The target was a Gfa-like protein from Pseudomonadota. Its binding site spanned strands, loops and short helical segments, with many acidic side chains around a histidine- and proline-containing patch.

Target sequence: MHIDGQCHCGFVTYEAEIDPEEVSICYCTDCQQLTGSAFRVTASTPHPSFRLTGGEPKLYIKTADNGRKRLQFFCPECGSPIYTTGEGDDAEEIGIRVGTSNQRRELTPRSQIWCSSALPWINIGKLPGNAED

The starting design was a 94-residue minibinder: HHHHFKPSKEYSGDPKLVKLFLELDKALKKKDFEKIRKLFFEIWKLLKKTNDPYVKKDYKYLYRRYKLLAYENGKYPTKPTEAIKKYIEKLKKQ

Predicted starting complex, target first:
Amino acid sequence: MHIDGQCHCGFVTYEAEIDPEEVSICYCTDCQQLTGSAFRVTASTPHPSFRLTGGEPKLYIKTADNGRKRLQFFCPECGSPIYTTGEGDDAEEIGIRVGTSNQRRELTPRSQIWCSSALPWINIGKLPGNAED
Amino acid sequence: HHHHFKPSKEYSGDPKLVKLFLELDKALKKKDFEKIRKLFFEIWKLLKKTNDPYVKKDYKYLYRRYKLLAYENGKYPTKPTEAIKKYIEKLKKQ
């Protein structure tokens, strides 16, 4: 499935090929803070299948408790989160923030992780989930 | 630099995977970035369905070649940071 998207102000733009089966929700507290929302929705794709088409996102490096780094890319003008990846060899996949895609209505989550951290008022219904990643 | 890729023998009985890996190797040699993008996506979908360490090993090898090639040809998806430059120098020594 081909997608395109942008930050809220339009400065950062991208395109990608994604598999609509690889859309997930994460409820962890880091995702809550990094998105400013109750959860994160991400479409995963291999790095070569993602391309920036305009602008340049700003980088924030998050270090997990195990020392692994997750690179968080967001618009420097409007703050919209755009995508994430690992460092070096861990950069094989790109996690695209579904809310930035023009095809977001077609990007229904197929799985959910860190359900043990979900805020108690959330009900996603019939989606299979994991207590942790 | 000239790279010789041969798929691992342990999955050579899967002609779809072997064909895709060989096509990706050819596309990397020709610097055909549109074809590289499509082939990585097709292989990645199959990779998600397997725990075969030889499929993952060959994918990782070709992915590292892609990163180096993309960097050298101005096709890297973001502005190179110091961390990216350091990683690319590491790949050149492999």
């Amino acid at each position: 499935m081909h997608i395109d998207g942008q930050c809220h102000c339009g400065f950062v733009t991208y395109e990608a090929e994604i598999d609509p089966e690889e859309v997930s929700i994460c409820y962890c507290t880091d995702c809550q803070q990094l998105t400013g929302s109750a959860f994160r929705v991400t479409a995963s794709t291999p790095h070569p299948s993602f391309r920036l088409t305009g602008g340049e996102p700003k980088l924030y490096i998050k270090t997990a408790d195990n020392g692994r780094k997750r690179l968080q890319f967001f618009c420097p003008e409007c703050g919209s989160p755009i995508y994430t990846t690992g460092e070096g060899d861990d950069a094989e996949e790109i996690g695209i923030r579904v809310g930035t895609s023009n095809q977001r209505r077609e990007l229904t989550p197929r799985s959910q992780i860190w359900c043990s951290s979900a805020l108690p008022w959330i009900n996603i219904g019939k989606l299979p989930g994991n207590a942790e990643d | 630099h000239h790279h010789h890729f041969k798929p691992s023998k342990e999955y050579s009985g899967d002609p779809k995977l072997v064909k895709l890996f060989l096509e990706l190797d050819k596309a990397l040699k020709k610097k055909d970035f549109e074809k590289i993008r499509k082939l990585f996506f097709e292989i990645w979908k199959l990779l998600k369905k397997t725990n075969d360490p030889y499929v993952k090993k060959d994918y990782k090898y070709l992915y590292r070649r892609y990163k180096l090639l993309a960097y050298e040809n101005g096709k890297y998806p973001t502005k190179p940071t110091e961390a990216i430059k350091k990683y690319i120098e590491k790949l050149k020594k492999q």

The binder met the site through its second, third and fourth helices and the loop preceding the fourth. All structures and binding effects described here were computed, not measured. Each round altered the best binder so far, called the reference.

Arg37Val, in the binder's second helix, gave a poorer predicted binder. The arginine had rested against target Pro48 and Ser49, which a short, branched valine may have been unable to reach. The variant could not be placed reliably on the target, so that explanation remained tentative.

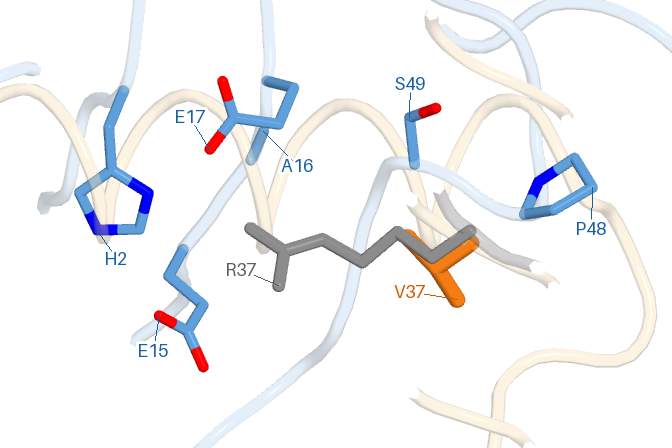
Arg37Val overlaid on the earlier pose, with the old side chain gray, the new one orange, and target residues including Glu17, Pro48 and Ser49 blue. These views use one predicted model apiece and draw its polar contacts as dashes; the text goes by what most predictions agree on, which may be fewer bonds.

Computed binding stayed about level with Tyr87Lys, in the fourth helix, and the substitution was not kept. Tyrosine had touched target Gly88 and hydrogen-bonded to Asp89, whereas lysine found no lasting partner. A new contact between binder Pro77 and target Phe50 may have offset the loss.

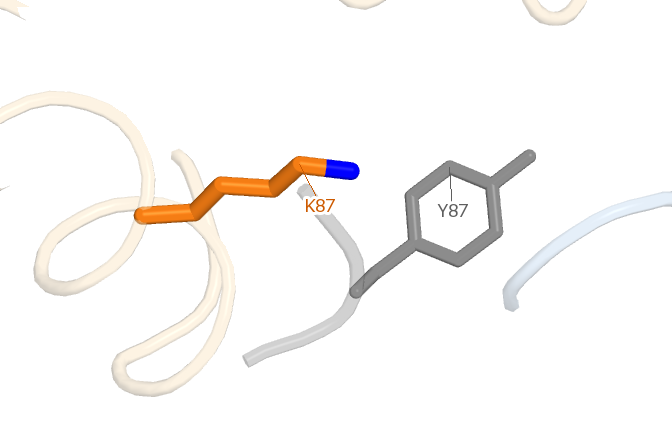
Tyr87Lys, with the old binder overlaid on the new pose and no target residue near enough to draw.

The calculation disfavored Trp44Asn. This second-helix tryptophan had spread across target Asp19, Glu22, Ser44, Thr45 and Pro46 and hydrogen-bonded to Glu93. With asparagine, no dependable binding arrangement emerged, probably because a small amide could not replace the broad indole surface.

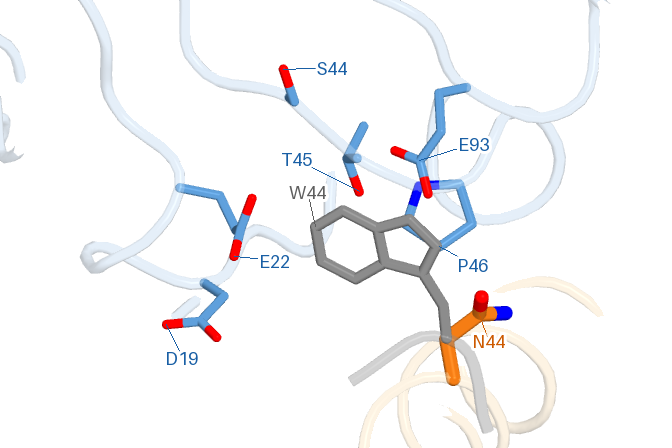
Trp44Asn beside target Asp19, Glu22, Ser44, Thr45, Pro46 and Glu93.

In the third helix, Lys60Tyr was predicted to be neutral. Lysine had only grazed target Glu92, while tyrosine lay against it and formed a hydrogen bond. Binder Tyr87, however, lost its packing against target Asp89, possibly cancelling the gain.

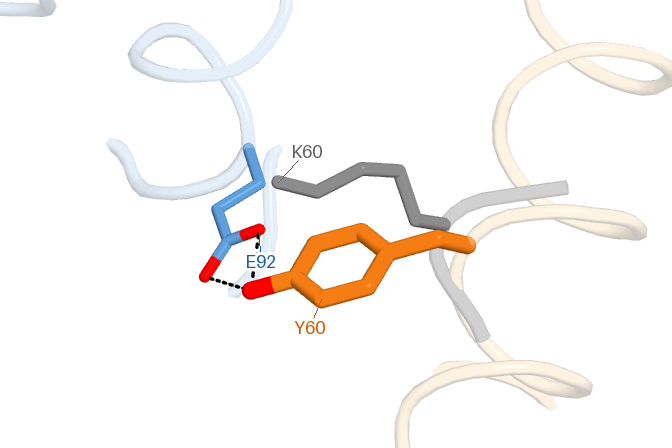
Lys60Tyr beside target Glu92.

Tyr66Ser, farther along that helix, was computed to be unfavorable, leaving the starting design as the reference. The tyrosine had leaned on target Pro48, and without it the binder's placement became uncertain. Aromatic rings pair well with proline, and serine presumably offered too little surface.

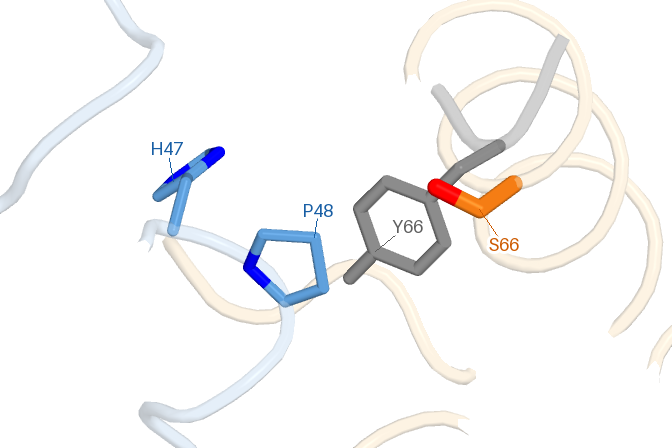
Tyr66Ser near target His47 and Pro48.

Computed binding went up with Tyr63Phe, and this variant became the reference. The third-helix ring still touched target His47, Pro48, Ala91 and Glu92, but gave up its hydrogen bond to the Ala91 backbone. Binder Lys60 gained a salt bridge to target Glu92, while binder Arg37 left target Pro48. Burying a hydroxyl means stripping away its water, and the hydrogen bond may not have repaid that cost.

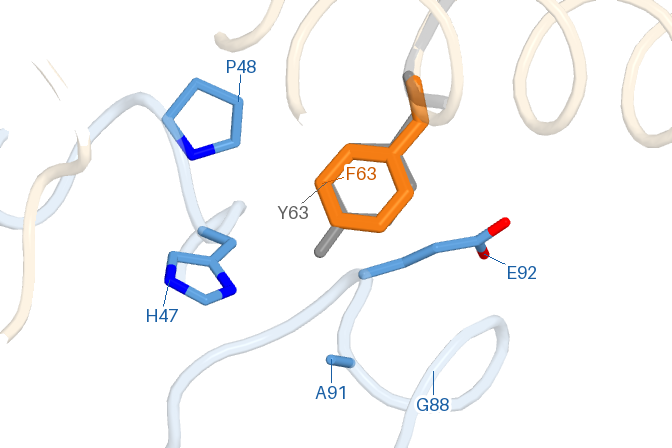
Tyr63Phe among target His47, Pro48, Gly88, Ala91 and Glu92.

At the same position, Phe63His made little difference to computed binding, so phenylalanine stayed. Histidine retained the contacts with target His47, Pro48 and Glu92, and binder Lys67 took over at target Ala91. Binder Lys48 switched its salt bridge from target Glu93 to Asp19, and binder Lys45 and Thr78 lost some packing. A compact ring seemed acceptable here even when polar.

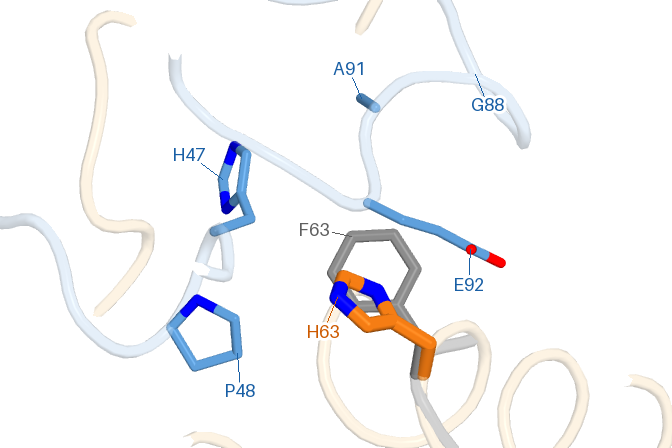
Phe63His among target His47, Pro48, Gly88, Ala91 and Glu92.

Tyr66Trp produced a far better predicted binder and was carried forward. Where tyrosine had touched only target Pro48, tryptophan covered His47 too. Binder Thr78 also gained packing and a hydrogen bond with that histidine, and binder Arg37 formed a salt bridge with target Glu17. The binder's Lys60 bridge was lost, as was some packing against target Leu52 and Asp89. Together with the serine result, this suggested that the patch rewarded a larger aromatic surface.

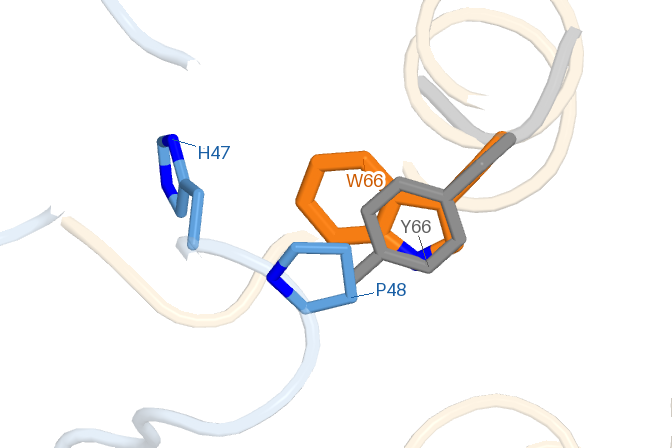
Tyr66Trp near target His47 and Pro48.

In the binder's loop, Thr78Ile was predicted to be deleterious. Threonine had hydrogen-bonded to target His47 and nestled against Phe50 and Tyr83, but isoleucine merely brushed target Phe73. Its binder neighbors Pro77 and Lys79 lost contacts too, although binder Lys60 gained a salt bridge to target Asp89. The small, hydroxyl-bearing side chain probably helped seat the whole loop.

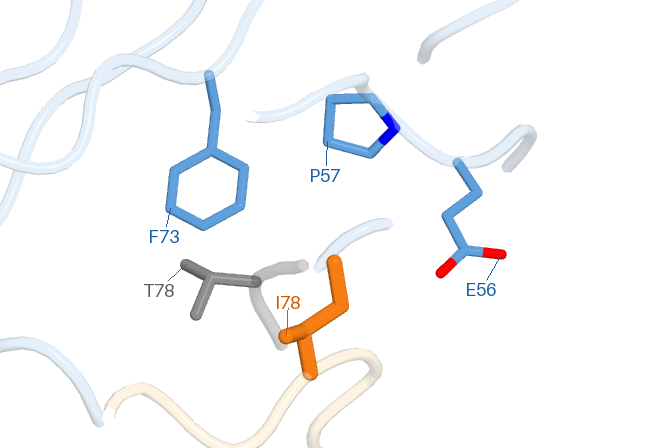
Thr78Ile near target Glu56, Pro57 and Phe73, with the old binder overlaid on the new pose.

With Pro77Asn, computed binding went down, and proline was retained. It had lain against target Arg51 and shared a backbone-to-backbone hydrogen bond with Leu52, whereas asparagine only skimmed target Phe50 and Leu52. Binder Lys60 again bridged to target Asp89, but binder Tyr76 and Thr78 lost packing against target His47. Proline's rigidity may have held the loop in a suitable shape.

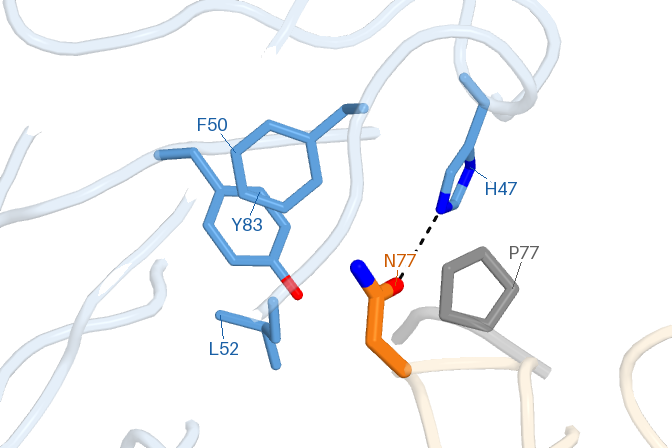
Pro77Asn near target His47, Phe50, Leu52 and Tyr83, with the old binder overlaid on the new pose.

Lys67Leu, in the third helix, was favored by the calculation and joined the reference. Lysine had hydrogen-bonded to the backbone of target Gly88, while leucine made no persistent target contact. Binder Trp44 also lost touch with target Asp19, and binder Phe63 with target Pro48. The contacts did not explain the gain, though leucine generally suits helices.

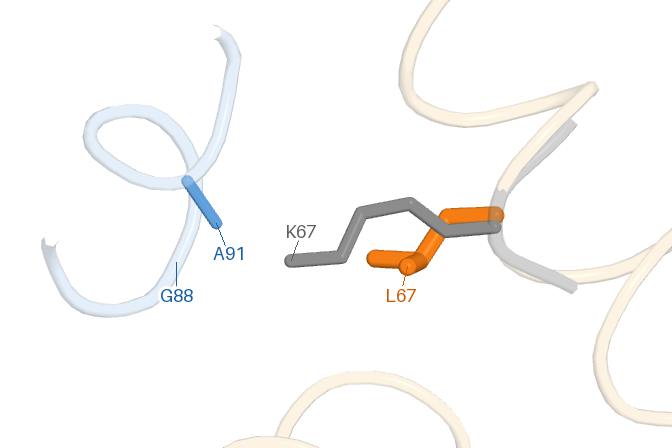
Lys67Leu near target Gly88 and Ala91.

The next round, Ile84Glu, left computed binding essentially unchanged, and isoleucine stayed. This fourth-helix position traded glancing contact with target Gly88 and Ala91 for an equally faint one with Leu71, amid mixed gains and losses elsewhere. It was perhaps too peripheral for the added charge to matter.

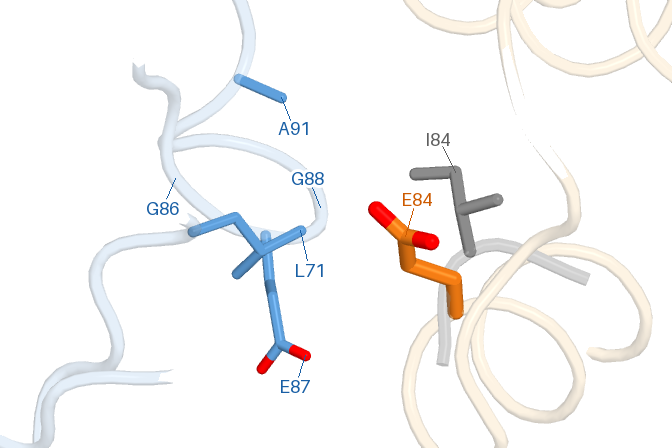
Ile84Glu near target Leu71, Gly86, Glu87, Gly88 and Ala91.

Phe63Arg yielded a much poorer predicted binder. Phenylalanine had sat against target Ala91 and Glu92; arginine touched the glutamate without forming a salt bridge and hydrogen-bonded to the alanine's backbone. Binder Phe41, Tyr59 and Pro77 lost contact with target Ser49, Glu92 and His47, respectively. A long, charged chain apparently fitted badly where compact rings had served, despite the nearby acid.

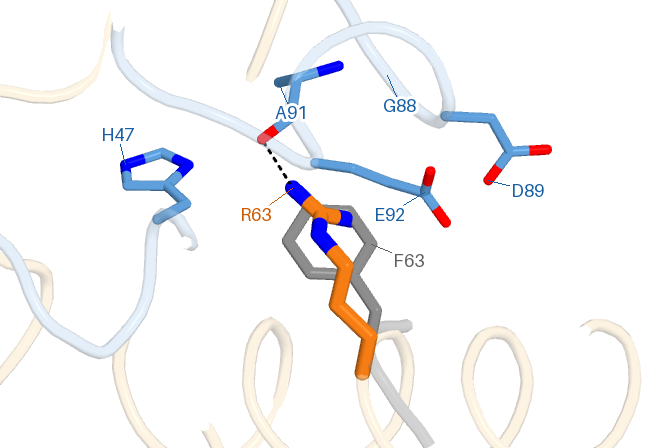
Phe63Arg among target His47, Gly88, Asp89, Ala91 and Glu92.

The calculation was indifferent to Lys60Arg, which was not adopted in this round. Lysine had simply touched target Asp89, whereas arginine formed salt bridges with both Asp89 and Glu92. Binder Phe41 meanwhile parted from target Ser49. Salt bridges compete with water, which may explain why they brought no clear gain.

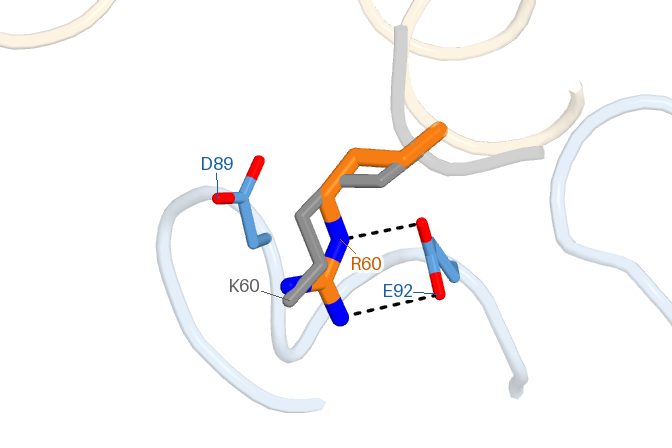
Lys60Arg beside target Asp89 and Glu92.

Back in the loop, Lys79Pro was predicted to be neutral, and the reference stood. Lysine had made a salt bridge with target Glu56, hydrogen-bonded to the Pro57 backbone and touched Phe73. Proline instead rested on target Leu52 and Glu56, and binder Phe41 again left target Ser49. Added loop rigidity may have balanced the lost polar contacts.

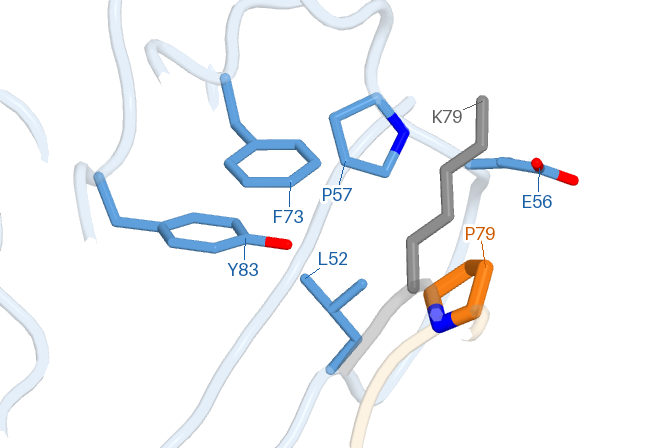
Lys79Pro near target Leu52, Glu56, Pro57, Phe73 and Tyr83.

Lys60Arg+Lys79Tyr was computed to be favorable, and both substitutions were kept. Binder Arg60 again bridged target Asp89 and Glu92. Binder Tyr79 replaced lysine's salt bridge to target Glu56 with a hydrogen bond and lay against target Glu56, Pro57 and Phe73. Elsewhere, binder Arg37 paired with target Glu15 while nearing the like-charged Arg51, binder Trp44 regained target Asp19, and binder Pro77 left target His47. Since Lys60Arg alone had been neutral, the tyrosine probably mattered, but whether it needed the arginine was untested.

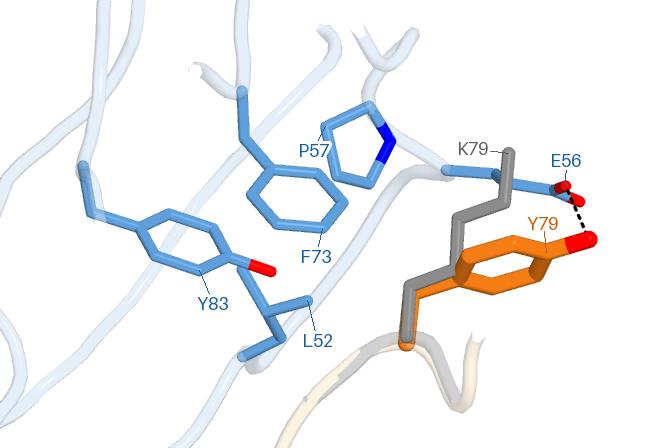
Lys79Tyr near target Leu52, Glu56, Pro57, Phe73 and Tyr83.

The best design overall carried Lys60Arg+Tyr63Phe+Tyr66Trp+Lys67Leu+Lys79Tyr. It was a far better predicted binder than the start, and its interface was modelled with confidence.

Final sequence: HHHHFKPSKEYSGDPKLVKLFLELDKALKKKDFEKIRKLFFEIWKLLKKTNDPYVKKDYRYLFRRWLLLAYENGKYPTYPTEAIKKYIEKLKKQ

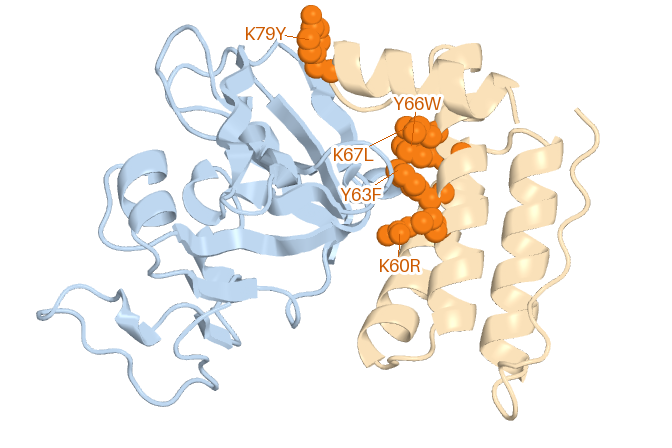
The final complex, with the target pale blue, the binder pale orange and the substituted side chains as orange spheres.

For this target, the predictions favored broad aromatic surfaces: binder Trp66 over target His47 and Pro48, and binder Trp44 across the patch around target Pro46. Binder Phe40 and Phe41 added packing but were never varied. Binder position 63 did best with a compact ring, phenylalanine or histidine. The binder's loop was best served by rigid Pro77 and by Thr78 hydrogen-bonding to target His47. Binder Tyr79 together with Arg60 suited the surrounding acidic residues, and leucine was preferred to lysine at binder position 67.

The predictions argued against shrinking binder residues 37, 44 or 66, placing arginine at 63, or trading the loop's proline and threonine for asparagine and isoleucine. Extra hydrogen bonds or salt bridges alone did not reliably raise computed binding, even on this acidic surface.